Q: The target is the cysteine-rich CPCC domain-containing protein from Hyphomonadaceae.

Target sequence: MFKRSTCQCCRLPTLLSSDGFEPCTVCGWDDTRLEDGLTPETAREHLLQNGPANQTAETALSNPARMELIAYAMSVLNGHEKLDSALLESLLLADEMAQDF

Starting minibinder: HHHHNYTPEQREIAREIFFIMLEIAYDEIQYLKKQGVSGEILKEKVEMMLEFWKEFYEEYIKEN

This is the structural model for those sequences.
């Protein structure tokens, strides 16, 4: 199984590929944001204040795995839970598998 | 009541088993997709797998 790379914005091990083109499933960051003048630090501040940019109420209601992934990720980022890569991996895989349907 | 406290070595073995279970499940889902199983059925299966994974994590991996 492939090891995950750390996203520069949310700093969670969410990335499947080393190509740099895959958006982070938690925060939506990818390297094209640098060309737009956005820094990972500014994007992270927005993430902590407003939650993930790509999340909507409709999307969360239709995908329970995604709702649980985002809830856990945000609880870790806000310091309410400690990161455990095993738990994060299960949530990431469930979200990824459910999205392909 | 306190849950049974596993040693660090026991928890590491459980983590190894956990990641193996994840790999097997991923492969099973990909196989079922190739066999034409409907996405709605697969989505329900994934949700049940996630619940089982969370229970395994809480019981055997999470530190108390």
């Amino acid at each position: 199984m492939f090891k995950r790379s750390t996203c520069q914005c949310c700093r969670l091990p969410t990335l499947l590929s080393s190509d740099g083109f895959e958006p982070c499933t938690v925060c939506g960051w990818d390297d094209t944001r640098l060309e737009d003048g956005l820094t990972p630090e500014t994007a992270r501040e927005h993430l902590l204040q407003n939650g993930p940019a790509n999340q909507t109420a409709e999307t969360a209601l239709s995908n329970p795995a995604r709702m649980e992934l985002i809830a856990y990720a945000m609880s870790v980022l806000n310091g309410h839970e400690k990161l455990d890569s095993a738990l994060l991996e299960s949530l990431l895989l469930a979200d990824e598998m459910a999205q392909d349907f | 009541h306190h849950h049974h406290n596993y040693t660090p070595e026991q928890r590491e073995i459980a983590r190894e088993i956990f990641f193996i279970m994840l790999e097997i499940a991923y492969d099973e889902i990909q196989y079922l997709k190739k066999q034409g199983v409907s996405g709605e059925i697969l989505k329900e299966k994934v949700e049940m797998m996630l619940e089982f994974w969370k229970e395994f994590y809480e019981e055997y991996i999470k530190e108390n």

A: Every structure and outcome here is computed by prediction, and none is measured in an assay.

Q: The opening round puts tyrosine in place of the binder's Phe19, on helix 1, and lysine in place of Gly39, on helix 2. What happens?

A: The pair is predicted to be advantageous. Tyr19 keeps the ring's packing against the target's Ala86 and Glu89, and its hydroxyl adds a hydrogen bond to the Ala86 backbone. Lys39 lies against the target's Phe101, which glycine only grazes. Either could be responsible, and both pass into the parent, the design that new edits build on.

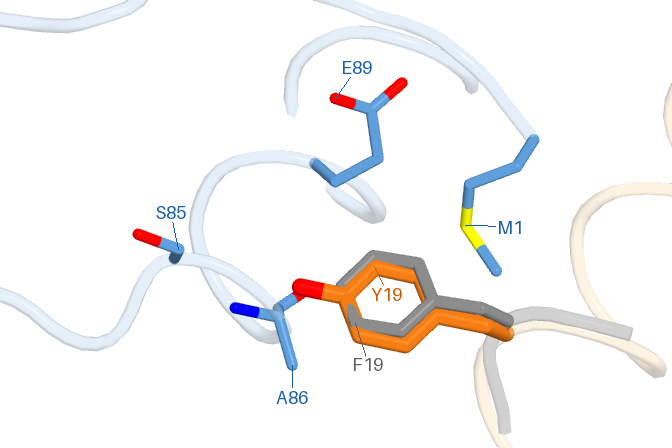
Tyrosine in place of Phe19, with the old side chain gray, the new one orange, and the target's Met1, Ser85, Ala86 and Glu89 blue. Throughout, dashed lines are the polar contacts of just the one model drawn; a bond that most other predictions lack is treated as absent in the text.

Q: What about aspartate in place of Phe18, on helix 1?

A: Predicted binding is far weaker. Phe18 covers the target's Ala86 and Ser90, whereas the variant cannot be placed with confidence. A short, charged side chain probably suits this small, uncharged patch poorly.

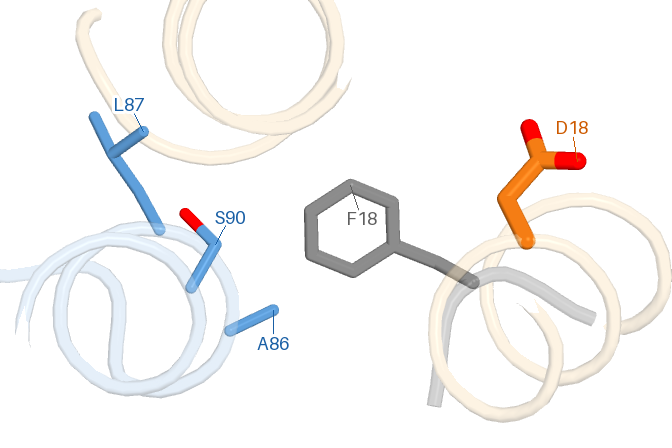
Aspartate in place of Phe18, overlaid on the parent's pose, by the target's Ala86, Leu87 and Ser90.

Q: And methionine in place of Leu22, on helix 1, with leucine in place of Trp53, on helix 2?

A: This ranks far worse, and its binding mode is uncertain. In the parent, Leu22 rests on the target's Glu89, Ser90 and Leu93, and Trp53 on its Ser90 and Met97. Both replacements are hydrophobic, so shape may matter as well.

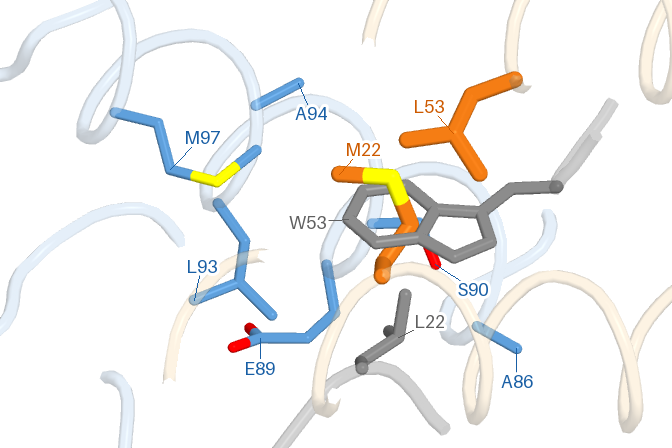
Methionine in place of Leu22 and leucine in place of Trp53, near the target's Glu89, Ser90, Leu93 and Met97.

Q: How does glycine in place of Lys39 fare with phenylalanine in place of Trp53?

A: They are predicted to be very damaging, leaving no reliable pose. Glycine cannot reproduce lysine's packing on the target's Phe101, and a smaller ring may not span its Ser90 and Met97. The starting design docks with Gly39, which casts suspicion on the ring change.

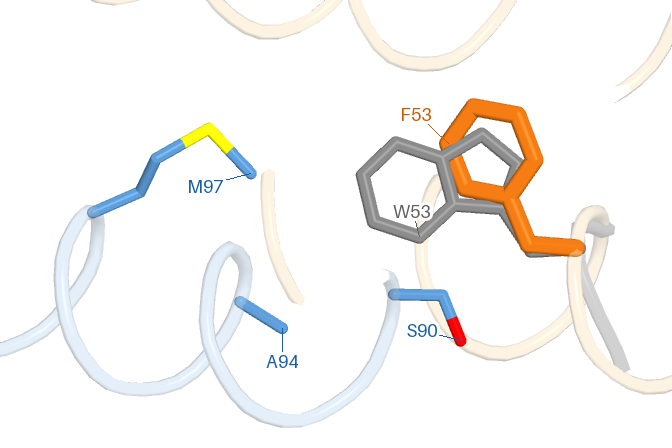
Phenylalanine in place of Trp53, beside the target's Ser90, Ala94 and Met97.

Q: Suppose there is asparagine in place of Tyr19 and, on helix 2, isoleucine in place of Leu42?

A: The design ranks far below the parent, and its docking is unresolved. Asparagine can form hydrogen bonds but lacks tyrosine's reach and flat face for the target's Ala86 and Glu89. Isoleucine reshapes a side chain that touches the target's Phe101. Their effects cannot be separated.

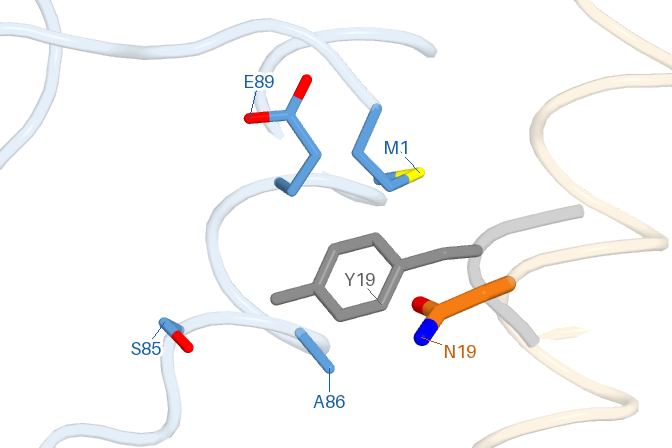
Asparagine in place of Tyr19, near the target's Ser85, Ala86 and Glu89.

Q: What follows from glutamate in place of Lys33, on helix 1, and arginine in place of Ile61, on helix 2?

A: Much weaker predicted binding, without a dependable pose. The parent's Lys33 donates a hydrogen bond to the backbone of the target's Met97 and leans on its Phe101. Glutamate cannot donate that bond and may be repelled by the target's nearby Asp100. Ile61 only brushes the target's Asp84, so arginine's part is unclear.

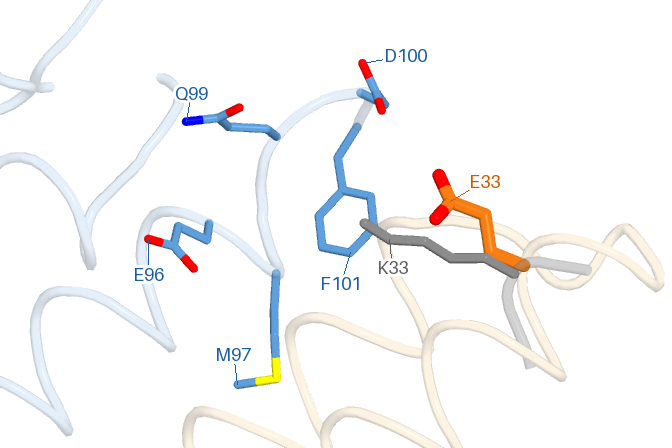
Glutamate in place of Lys33, overlaid on the parent's pose, by the target's Met97, Asp100 and Phe101.

Q: How about serine in place of Leu22 and leucine in place of Lys33?

A: That ranks far worse. Ser22 hydrogen-bonds to the target's Ser90 but gives up leucine's packing, while Leu33 touches its Asp100 and Phe101 without lysine's backbone bond. Gains elsewhere, including a hydrogen bond from the binder's Gln30 to that aspartate, apparently do not compensate.

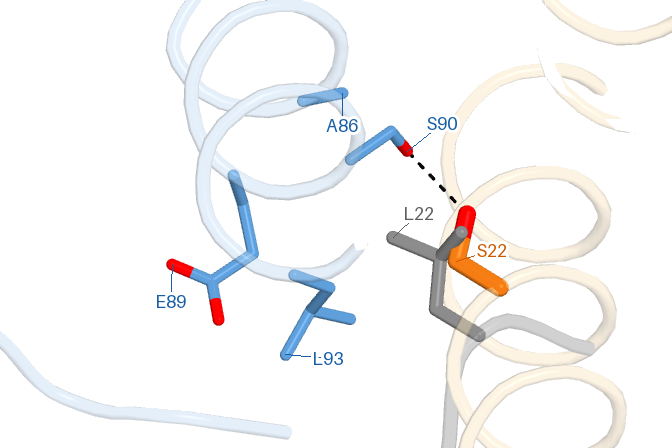
Serine in place of Leu22, facing the target's Glu89, Ser90 and Leu93.

Q: What does arginine in place of Glu23, on helix 1, do alone?

A: It is predicted to be highly damaging. Glu23 hydrogen-bonds to the backbone of the target's Met1, while arginine finds no lasting partner. The start of the target chain may favor a hydrogen-bond acceptor over a positive charge.

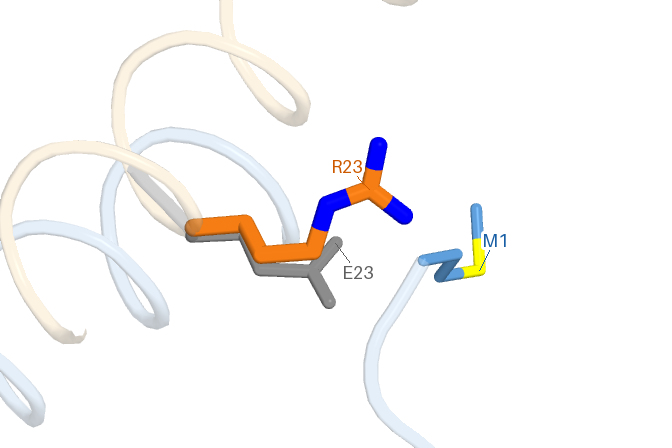
Arginine in place of Glu23, near the target's Met1.

Q: And phenylalanine in place of Lys39, together with serine in place of Trp53?

A: Predicted binding is weaker. Phe39 still meets the target's Phe101, but Ser53 loses its Met97 and hardly reaches its Ser90. The binder's Met49 picks up contact with that methionine, while its Tyr57 loses a hydrogen bond to the target's Asp84. The contacts do not explain why this costs less than the earlier rounds with larger residues at position 53.

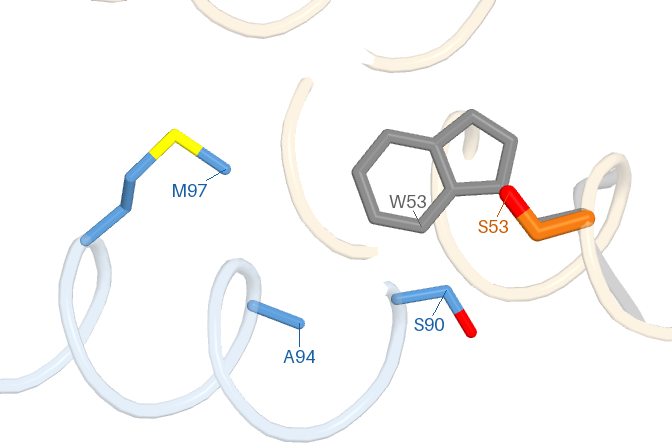
Serine in place of Trp53, opposite the target's Ser90, Ala94 and Met97.

Q: What comes of phenylalanine in place of Leu22 and glutamine in place of Glu23?

A: The result ranks far worse, with no trustworthy placement. A rigid ring may not fit leucine's spot against the target's Ser90 and Leu93, and glutamine removes the charge near its Met1. Either could account for the drop.

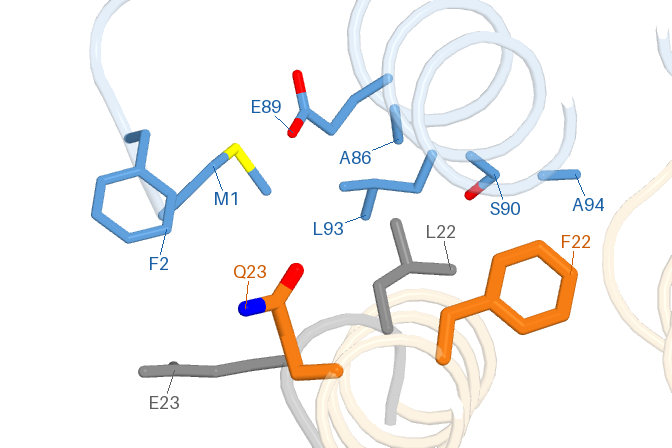
Phenylalanine in place of Leu22 and glutamine in place of Glu23, near the target's Met1, Phe2, Ser90 and Leu93.

Q: Take valine in place of Glu23 and glutamate in place of Gln30, also on helix 1. How do they rank?

A: Worse than the parent. Val23 trades the hydrogen bond to the target's Met1 for packing on its Phe2, possibly a poor exchange. Neither residue at position 30 holds a steady contact, though added negative charge may be unwelcome on this acidic target.

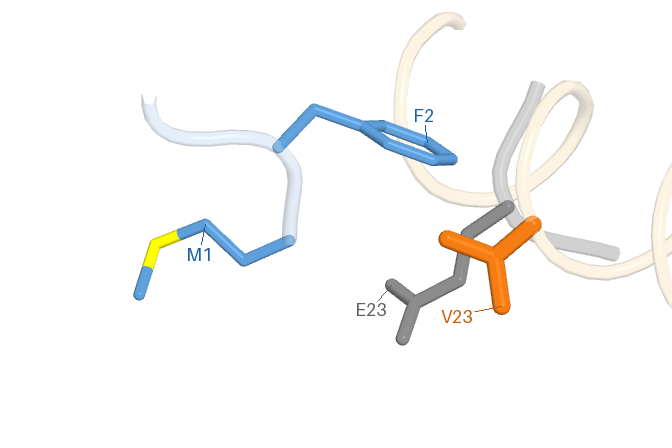
Valine in place of Glu23, beside the target's Met1 and Phe2.

Q: What about serine in place of Phe18 and isoleucine in place of Tyr26, further along helix 1?

A: Together they are predicted to be severely damaging, and the pose becomes uncertain. The parent's Phe18 lies on the target's Ala86 and Ser90, and Tyr26 on its Phe2 and Met97. Shrinking both rings probably leaves these surfaces poorly covered.

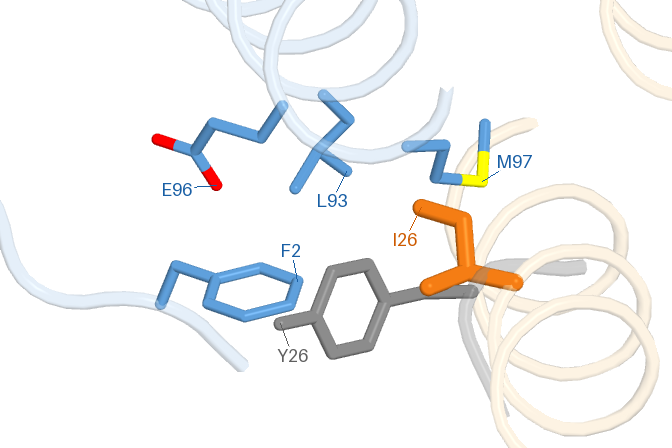
Isoleucine in place of Tyr26, overlaid on the parent's pose, by the target's Phe2, Leu93 and Met97.

Q: And alanine in place of Leu22 with leucine in place of Lys33?

A: Predicted binding is much weaker, with no settled docking. Alanine is probably too short to reach the target's Leu93, and leucine cannot make lysine's bond to its Met97 backbone. The serine version also carries Leu33, so neither round isolates position 22.

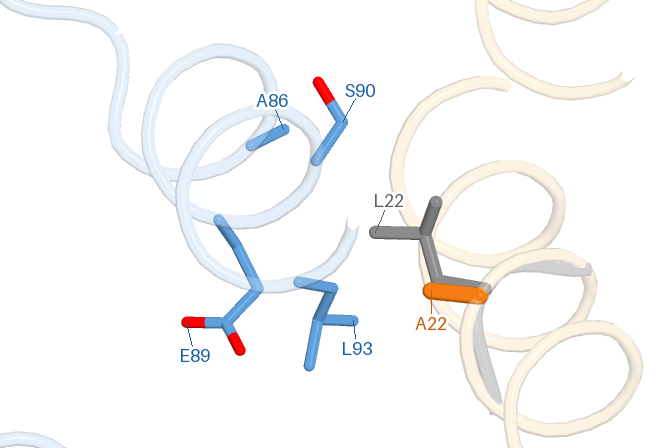
Alanine in place of Leu22, overlaid on the parent's pose, by the target's Glu89, Ser90 and Leu93.

Q: How does the binder respond to tyrosine in place of Phe18 and tyrosine in place of Lys43, on helix 2?

A: It ranks worse. Tyr18 keeps the packing on the target's Ala86 and Ser90 and adds a hydrogen bond to the serine. Tyr43 retains contact with the target's Phe101 and reaches its Ala98. Although the binder's Lys54 stops packing on the target's Glu68, the contacts offer no clear explanation.

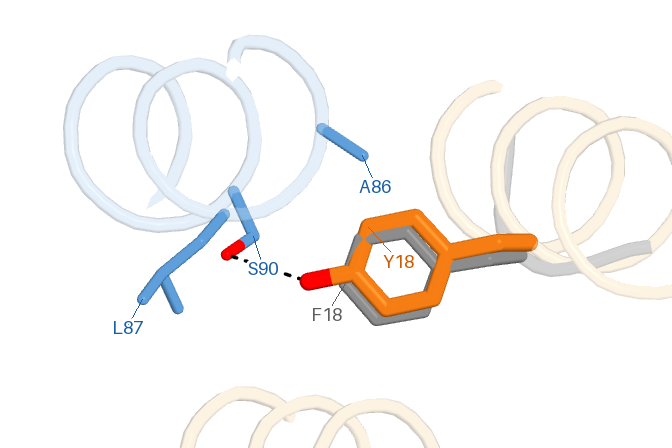
Tyrosine in place of Phe18, near the target's Ala86, Leu87 and Ser90.

Q: What is the effect of arginine in place of Tyr19 and isoleucine in place of Tyr26?

A: The pair is predicted to be very damaging, and no convincing pose emerges. Arginine could in principle pair with the target's Glu89, but it removes the ring that packs there and bonds to its Ala86 backbone. Losing Tyr26 from the target's Phe2 and Met97 could matter just as much.

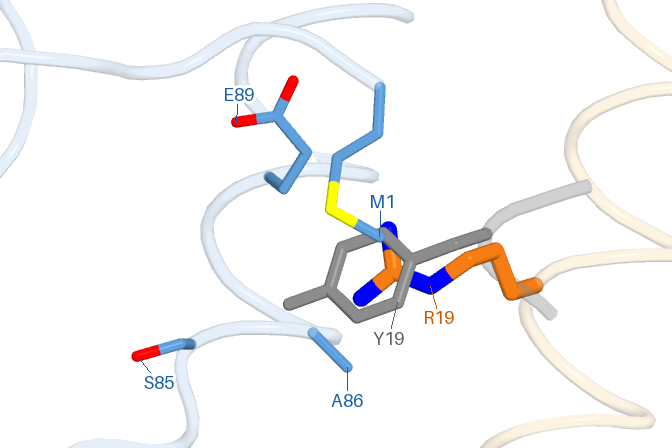
Arginine in place of Tyr19, near the target's Ser85, Ala86 and Glu89.

Q: And methionine in place of Glu47, on helix 2?

A: Predicted binding is stronger, and this becomes the parent. Glutamate scarcely touches the target's Pro64, whereas methionine settles on both that proline and Ala65. A flexible nonpolar chain probably suits them better, and it removes a negative charge near the target's Glu68. The binder's Leu50 shifts from the target's Ala65 to its Ser90 and Leu91.

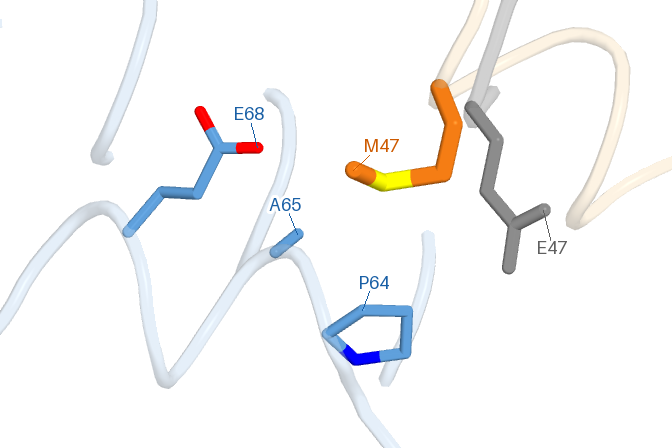
Methionine in place of Glu47, beside the target's Pro64, Ala65 and Glu68.

Q: What about leucine in place of Phe18 and glycine in place of Leu42?

A: The design ranks better, so both edits enter the parent. Leu18 keeps the target's Ala86 but leaves its Ser90, and Gly42 all but releases its Phe101, as do the binder's Lys43 and Val46. Meanwhile Tyr19 gains a hydrogen bond to the target's Ser85, Arg15 packs on its Ala86, and Lys33 on its Asp100. Smaller side chains may let the helices seat differently, though neither edit can be credited alone.

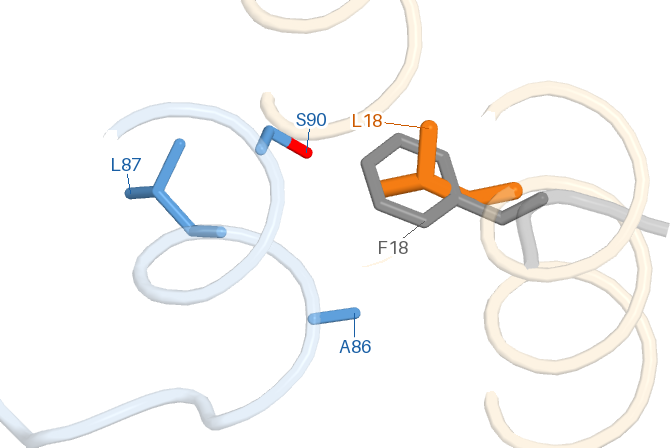
Leucine in place of Phe18, near the target's Ala86, Leu87 and Ser90.

Q: How does phenylalanine in place of Leu50, on helix 2, fare?

A: It ranks far worse. The ring keeps leucine's contacts with the target's Ser90, Leu91 and Ala94 and extends to its Glu68. However, the binder's Lys54 and Glu63 lose their salt bridges to the target's Glu68 and Lys82, respectively, and Tyr19 loses its bond to the target's Ser85. Extra bulk here probably pushes the binder out of position.

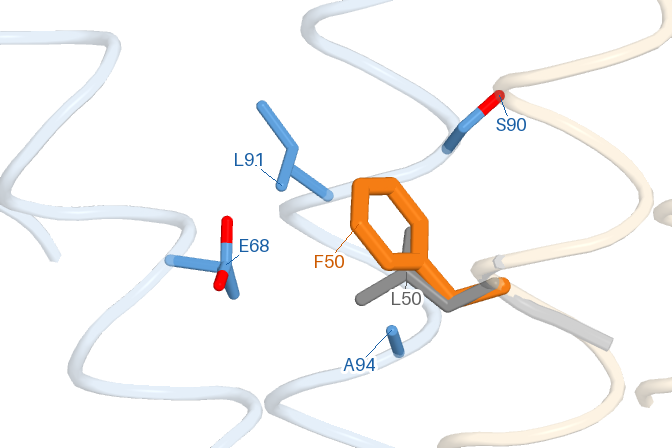
Phenylalanine in place of Leu50, among the target's Glu68, Ser90, Leu91 and Ala94.

Q: And arginine in place of Lys39?

A: It is predicted to be tolerated, ranking about level with the parent, which keeps lysine. Both long, positive side chains lie against the target's Phe101, so they seem interchangeable.

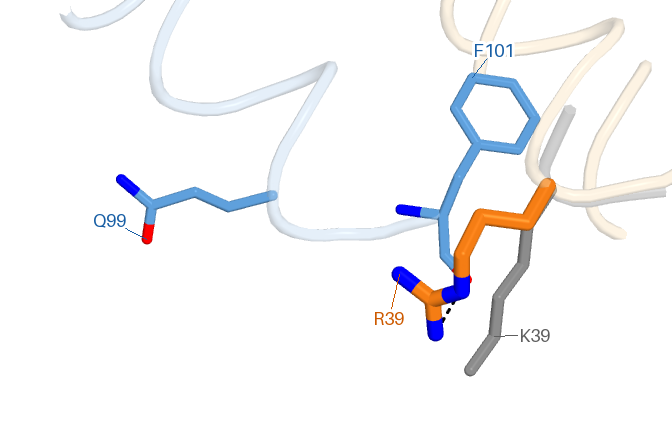
Arginine in place of Lys39, near the target's Gln99 and Phe101.

Q: Which design is best overall?

A: The one carrying Leu18, Tyr19, Lys39, Gly42 and Met47. It ranks far better than the start, and its predicted interface is confident.

Final sequence: HHHHNYTPEQREIAREILYIMLEIAYDEIQYLKKQGVSKEIGKEKVMMMLEFWKEFYEEYIKEN

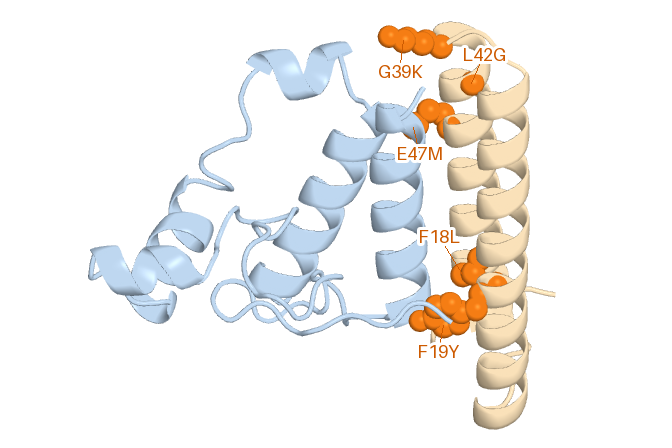
The final complex, with the target pale blue, the binder pale orange, and side chains that differ from the start as orange spheres.

Q: What does this target want from a binder?

A: The predictions favor a closely fitted hydrophobic face along the target helix from Ala86 to Met97. The binder's Leu22, Tyr26, Leu50 and Trp53 form its center, although only position 50 is changed in isolation. Leucine or phenylalanine suits position 18, with leucine in the best design. Tyr19 combines packing with hydrogen bonds to the target's Ser85 and Ala86, and Met47 covers its Pro64 and Ala65.

Around that face, the binder's Arg15, Lys33 and Lys54 pair with the target's Asp84, Asp100 and Glu68, and Glu63 with its Lys82. Lysine or arginine at position 39 lies on the target's Phe101, while position 42 needs no bulk. Glutamate remains preferred at position 23, although its bond to the target's Met1 is not among the final contacts.

The predictions disfavor aspartate at 18, arginine at 23 and phenylalanine at 50. More tentatively, since the evidence comes from paired edits, they argue against replacing Tyr19, Leu22, Tyr26, Lys33 or Trp53. Extra contacts alone do not ensure stronger predicted binding, especially when they displace polar bonds elsewhere.